A binder for this site on a bacterial TfoX family protein has two kinds of chemistry to deal with: a hydrophobic patch where strands meet helices, and charged side chains, mostly acidic, along its edge. The starting design is a 70-residue minibinder that lays two helices against this surface. All structures and binding effects here come from a structure prediction model, so they are plausible estimates and not measurements.

Target sequence: MEQLGRVVTGTIRSRRMFGGVGVYAGERGFALIDDDIIYLKADDLTVPAFEAEGLPPFRPFGEGTKPMKYYTVPVEWLDDVELLGPWAARALEAADRGKKRRAKGRRRGAF

Starting binder: QKSYSKKEIIEIAPALASLIYPVFVKRLEKVLKKSNDPKETERKVKKLKKKLKRRFERLESIFSSLLNSQ

Predicted starting complex, target first:
Amino acid sequence: MEQLGRVVTGTIRSRRMFGGVGVYAGERGFALIDDDIIYLKADDLTVPAFEAEGLPPFRPFGEGTKPMKYYTVPVEWLDDVELLGPWAARALEAADRGKKRRAKGRRRGAF
Amino acid sequence: QKSYSKKEIIEIAPALASLIYPVFVKRLEKVLKKSNDPKETERKVKKLKKKLKRRFERLESIFSSLLNSQ
């Protein structure tokens, strides 16, 4: 079981890496693409905008589990880049704030 | 909704390009796998290429607007 569990863990990581494509602006991961589905990164400041549009959160482990802070947008929004642009900006801002929070967390841990 | 600075638009345009291309690749794969008629396949691929061209032309228009306003 434990030897099999180690192999299964490795397989699970490989399938997650092959199950979607991470999309980056520089070093900022701001989106995921899995097949025809676009997921944009969100955080506490941007989640209300996504929910106001009725956009579904990403739940990679099923309906009863914690959602990741990524939200589905219609692929048809690629046909109107002026519409999609502000949403991409929100995803980039969320990525930037996430980096700042981790840096602050490391410094606060010093005491 | 937030208003966006010129600097933010410069960041957003490459980000949009990074979304457009992989979606086109995935749609192309689906068209090639599902089509058995060569003429119908060619027509569907032409439609995808035209859509890709239009998406990038709109993106280029945003860049040109930024450059001209400066």
């Amino acid at each position: 079981m434990e030897q099999l569990g180690r192999v299964v863990t490795g397989t699970i990581r490989s399938r997650r890496m092959f199950g979607g494509v991470g999309v980056y602006a520089g070093e900022r991961g701001f989106a995921l693409i899995d097949d025809d589905i676009i997921y944009l990164k969100a955080d506490d400041l941007t989640v209300p905008a996504f929910e106001a549009e009725g956009l579904p959160p990403f739940r990679p482990f099923g309906e009863g589990t914690k959602p990741m802070k990524y939200y589905t947008v219609p692929v048809e929004w690629l046909d109107d880049v002026e519409l999609l642009g502000p949403w991409a900006a929100r995803a980039l801002e969320a990525a930037d704030r996430g980096k700042k929070r981790r840096a602050k967390g490391r410094r606060r841990g010093a005491f | 909704q937030k208003s966006y600075s010129k600097k933010e638009i410069i960041e957003i345009a490459p980000a949009l390009a990074s979304l457009i291309y992989p979606v086109f690749v995935k749609r192309l794969e689906k068209v090639l796998k599902k089509s058995n008629d060569p003429k119908e396949t060619e027509r569907k691929v032409k439609k995808l290429k035209k859509k890709l061209k239009r998406r990038f032309e709109r993106l280029e228009s945003i860049f040109s607007s930024l450059l001209n306003s400066q």

Each mutant is built on the baseline, meaning the best design so far, and compared with it. Changes always refer to binder residues.

The first mutant combines R55W and L66M in helix 2. R55 lies against target L78 and forms a salt bridge with target D79, while L66 has no stable contact. Predicted binding with the pair holds, and the baseline stays. W55 still covers target L78 and hydrogen-bonds to target D79, and binder R54 takes over the salt bridge, which may explain the even trade.

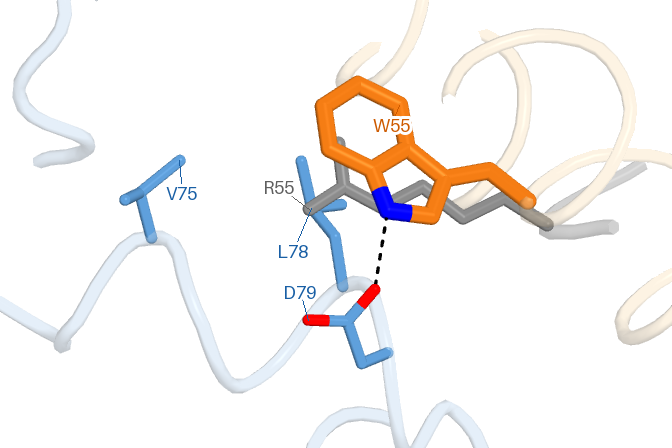
R55W beside target V75, L78 and D79, with the old side chain in gray, the new one in orange and target residues in blue. Throughout, dashed lines are the polar contacts of just the one model drawn; some don't hold up in repeat predictions, and the text doesn't count them.

The next mutant carries E11R, L19W and K26R in helix 1 and R58H in helix 2. E11 pairs with target R28, L19 rests on target V23 and F30, K26 grazes target D35 and D36, and R58 pairs with target E82. The model suggests that these changes leave affinity far lower than before, and they are dropped. No reliable pose emerges, so there are no new contacts to read. Tryptophan may be too large for the patch, and R11 may repel target R28, but neither effect is isolated.

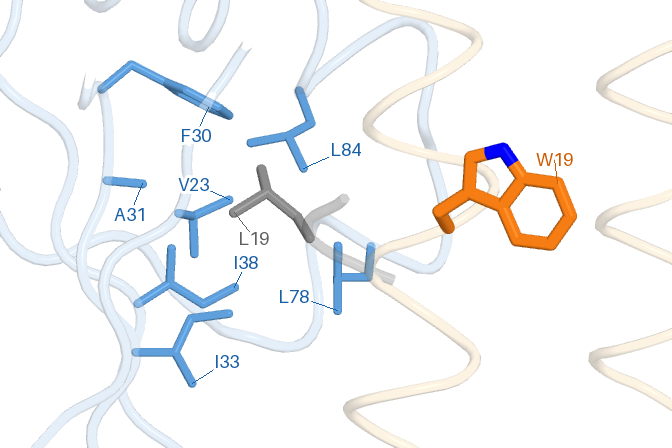
L19W laid onto the earlier pose, among target V23, F30, I33, I38 and L78.

E11A, by itself, alters the helix 1 glutamate that forms a salt bridge with target R28. The computed result is tighter binding, and E11A joins the baseline. A11 makes no lasting contact, so the contacts do not explain the gain. An exposed salt bridge is often worth little, and alanine may help by favoring the helix.

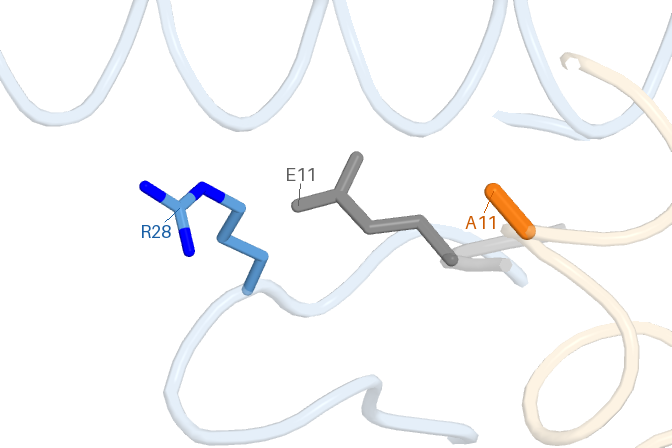
E11A next to target R28.

Y21I and V23L both fall in helix 1. Y21 has no regular partner, while binder V23 sits among target I33, I38, V75 and L78. Predicted binding after these changes is far worse than that of the baseline, and neither is kept. L23 retains target I33 and V75 but trades I38 and L78 for D36. Binder L19 and I20 now reach target L78, and binder I12 leaves target A89. The helix seems to settle differently, although either change could be responsible.

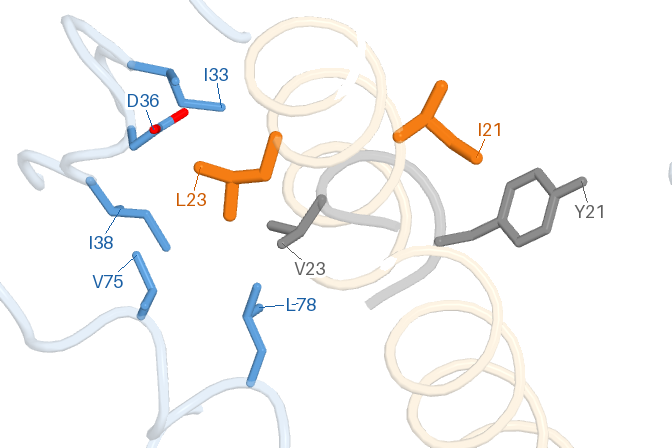
V23L and Y21I, with target I33, D36, I38, V75 and L78.

P22T replaces a proline within helix 1 that touches target I33. Modelled binding with P22T improves, and the change is carried forward. T22 contacts both V23 and I33 of the target, and binder S18 gains a hydrogen bond to the backbone of target Y24, though binder K26 and L59 lose contact with target D35 and V81, respectively. Threonine restores the backbone NH that proline lacks, which may let the helix sit better against the strands.

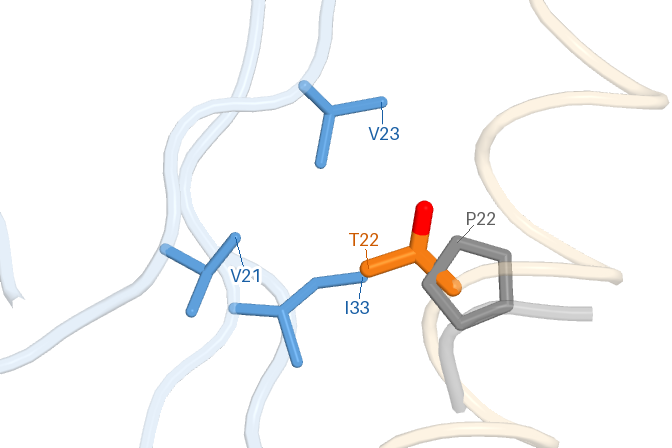
P22T with target V21, V23 and I33.

Another mutant brings together Y4N, L19V, K30R and R54L. Y4, in the N-terminal loop, lies on target G85 and P86, and L19 on target V23 and F30. K30 pairs with target D35 and D36, and R54 with target D79. The model puts affinity lower than before, so the baseline stands. R30 keeps its salt bridges, but N4 and L54 disengage, V19 touches target F30 and I38 without reaching V23, and the binder's S18 hydrogen bond disappears. Reduced hydrophobic coverage is a plausible cause, though it cannot be assigned to one change.

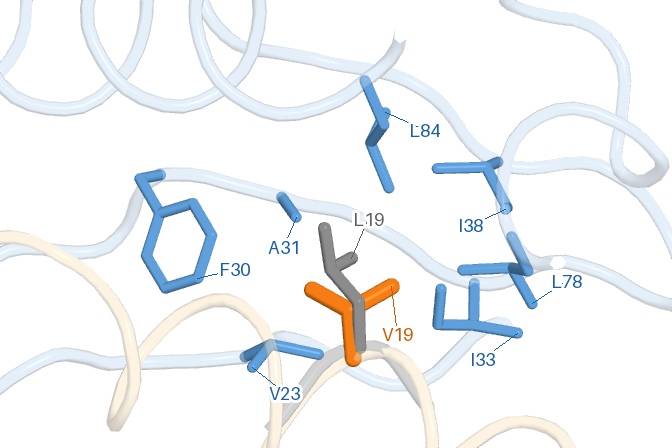
L19V among target V23, F30, I33 and I38.

I12K and A15S lie a turn apart in helix 1, where binder I12 covers target G85 and A89, and A15 meets target F30 and L92. The pair is computed to bind more weakly and is discarded. K12 lies along target A89 and L92, S15 keeps only target F30, and binder S18 loses its hydrogen bond. Both changes put polar groups against a nonpolar surface, probably at a cost in desolvation.

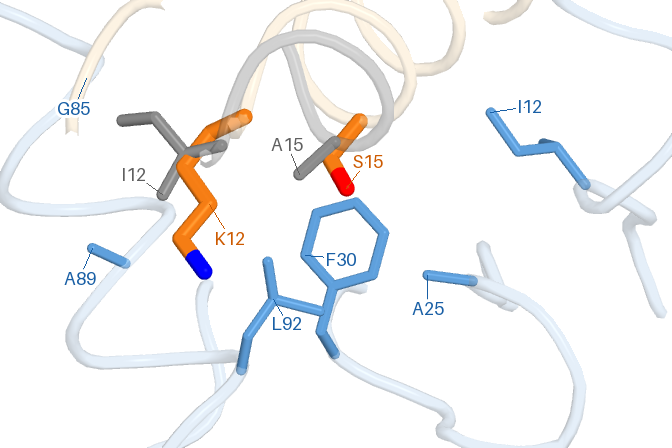
I12K and A15S facing target F30, G85, A89 and L92.

A15F alone puts an aromatic ring at the position facing target F30 and L92. Binding after A15F is expected to be worse than that of the baseline, and alanine stays. F15 keeps both contacts and adds target A25, but binder S18, L19 and K30 lose their links to target Y24, V23 and D36, respectively. The ring probably props the helix away from the surface, gaining locally at the expense of contacts farther along.

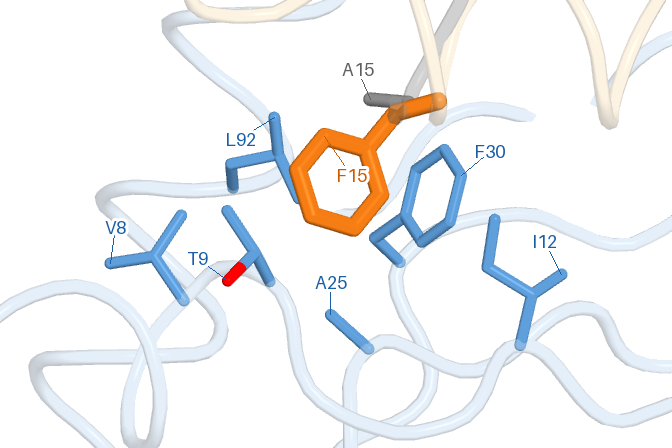
A15F near target A25, F30 and L92.

P14E in helix 1 and E60K in helix 2 replace residues with no consistent target contact. Predicted binding with the pair improves, and both enter the baseline. Neither new side chain engages the target in this mutant. Binder L59 regains target V81, while binder Y4 and V23 lose target P86 and I33, which offers no clear explanation. Removing a helical proline could steady the fold, and the lysine could alter charge interactions, but their contributions are not separated.

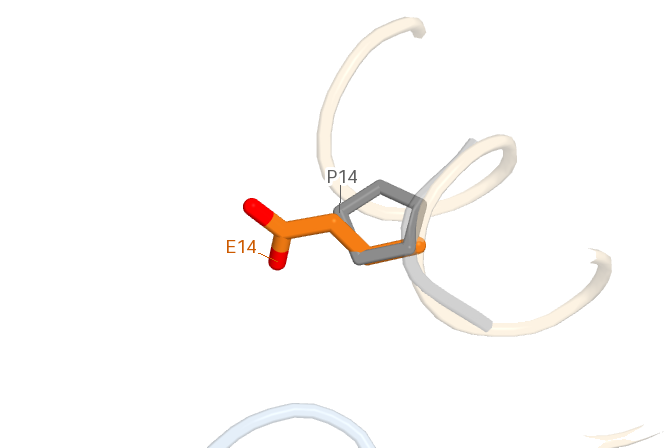
P14E, with no target residue near enough to be drawn.

L16K, R27H, L59I and I62Q span both helices. L16 sits on target V81, L84 and G85, R27 forms a salt bridge with target D36, and L59 and I62 touch target V81 and E82, respectively. The model suggests that affinity ends up far lower than before, and the mutant is set aside. K16 stays against target V81 and L84 and hydrogen-bonds to the V81 backbone. H27 only brushes target D36, I59 has little contact, and Q62 moves to target V81. A charge in the hydrophobic patch and the lost salt bridge are both likely contributors.

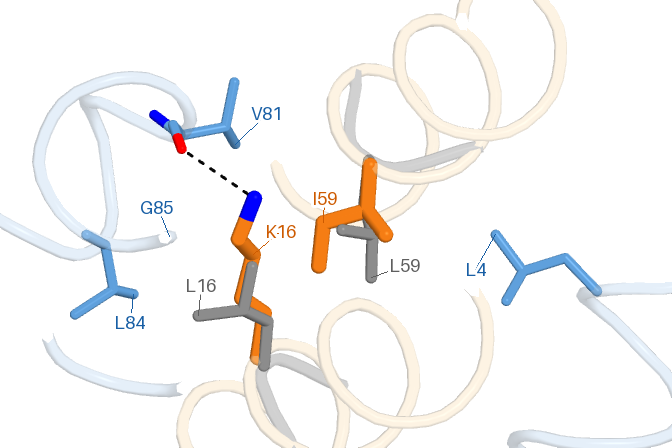
L16K and L59I with target L4, V81, L84 and G85, the old binder laid onto the new pose.

S18A removes the helix 1 hydroxyl at a position that hydrogen-bonds to the backbone of target Y24. Computed binding is essentially unaltered, and S18 remains. A18 only skims target I12, V23 and Y24, while binder I62 picks up target V81. The hydrogen bond appears to be worth little in itself, so its loss in earlier mutants may have been a symptom of a shifted helix.

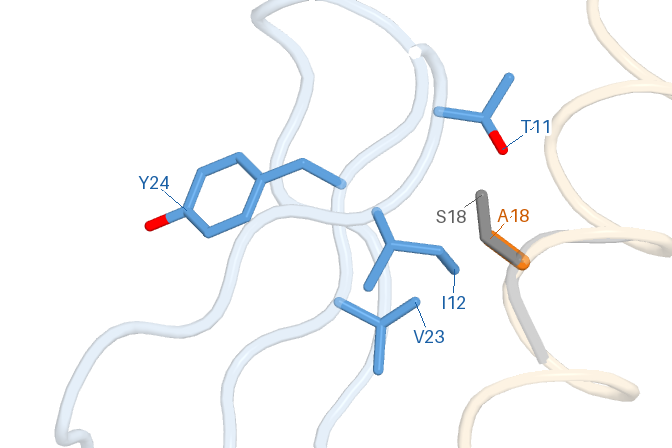
S18A near target I12, V23 and Y24, the old binder laid onto the new pose.

Q1S, V23L, K34E and I62V come as a set. Q1 and K34 have no persistent contacts, binder V23 touches target I38, V75 and L78, and I62 touches target E82. Predicted binding after these changes is better than that of the baseline, and all four are adopted. L23 spans target I33, D36, V75 and L78, V62 meets target V81 and E82, and binder F63 also reaches V81. Binder L16 loses target G85, and K30 its salt bridge with target D35. Broader hydrophobic packing may account for the gain. Leucine evidently can fit at position 23, so the earlier result with V23L may reflect Y21I or the different background, which still had P14 and P22.

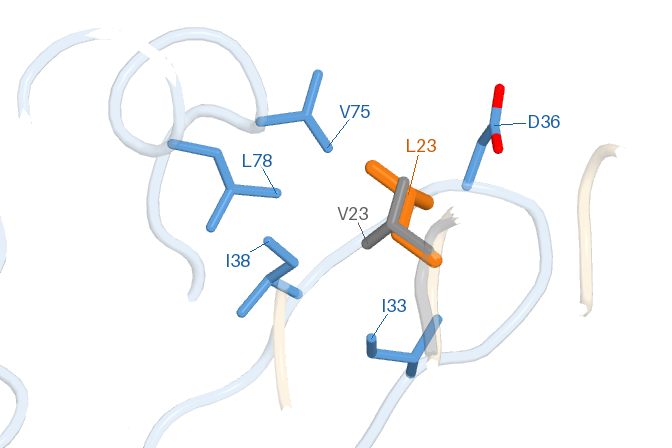
V23L among target I33, D36, I38, V75 and L78.

V45I alters a helix 2 residue that does not engage the target. Modelled binding with V45I holds, and the baseline is unchanged. I45 also stays out of the interface, where an extra carbon presumably matters little.

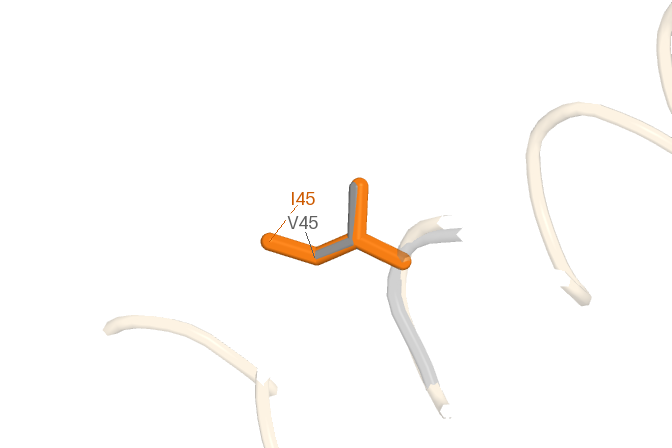
V45I, with the old binder laid onto the new pose and no target residue within drawing range.

L16F and R27H both sit in helix 1. L16 now contacts target V81, L84 and A88, and R27 still pairs with target D36. The model suggests that the two leave affinity lower than before, and they are not retained. F16 touches target L78, V81, L84 and G85, and H27 makes a hydrogen bond to target D36 in place of the salt bridge. Binder I12, L23 and K26 lose target G85, L78 and V21, respectively. The ring may displace its neighbors, and a mostly neutral histidine may suit aspartate less well than arginine does.

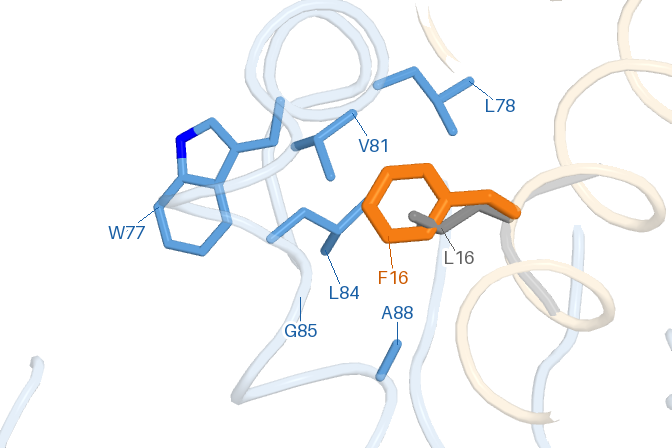
L16F with target L78, V81, L84, G85 and A88, the old binder laid onto the new pose.

E40V removes a charge from a helix 2 position with no stable target contact. The computation shows about the same binding, so E40 stays. V40 finds no partner either, and this position probably has little bearing on the interface.

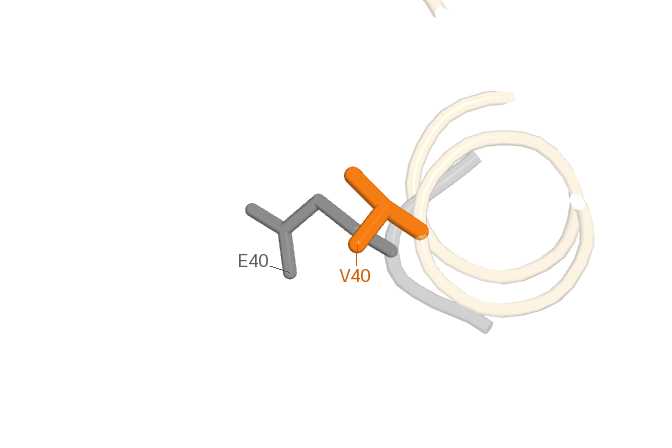
E40V, with no target residue close enough to show.

R58N replaces the helix 2 arginine that pairs with target E82. Binding after R58N is predicted to be on par with that of the baseline, which keeps R58. N58 makes only glancing contact with target D79 and V81. The salt bridge seems dispensable, perhaps because water competes well for charges at the edge of the site.

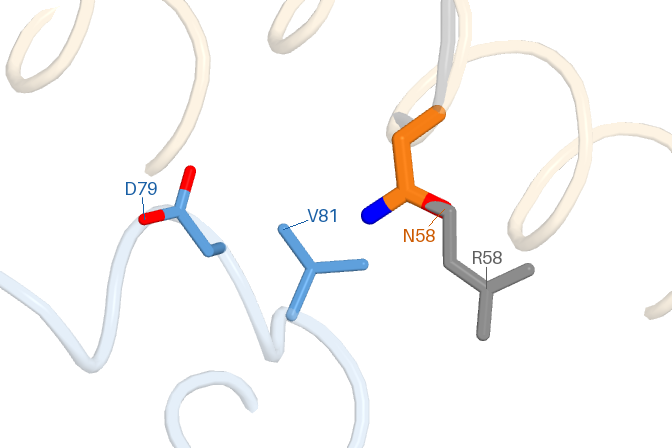
R58N near target D79 and V81, the old binder laid onto the new pose.

The best design overall carries Q1S, E11A, P14E, P22T, V23L, K34E, E60K and I62V. It is predicted to bind far better than the starting design, and its interface is modelled with confidence. In this complex binder E14 also touches target A25 and hydrogen-bonds to the backbone of target G26, and binder K2 pairs with target E93.

Final binder: SKSYSKKEIIAIAEALASLIYTLFVKRLEKVLKESNDPKETERKVKKLKKKLKRRFERLKSVFSSLLNSQ

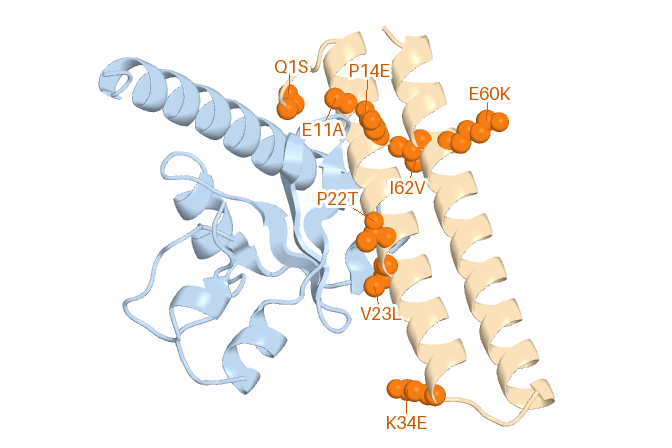
The whole final complex, with the target in pale blue, the binder in pale orange and side chains that differ from the start as orange spheres.

For this target, the predictions favor an aliphatic face on helix 1. Binder I12 covers target G85 and A89, a small A15 fits against target F30 and L92, and L16 lies on target V81, L84 and A88. Binder L19 covers target V23, F30 and I33, and L23 reaches from target I33 to V75 and L78. Single changes support threonine over proline at position 22 and alanine over glutamate at position 11. Helix 2 adds nonpolar L59, V62 and F63 around target V81.

At the acidic edge, the favored designs keep binder R27 against target D36, although its contribution is never isolated. The salt bridge from binder R58 and the hydrogen bond from S18 appear optional. The predictions argue against an aromatic ring at binder position 15. With less certainty, because the changes come in groups, they also disfavor lysine at 12 or 16, serine at 15, aromatic rings at 16 or 19, valine at 19 and histidine at 27.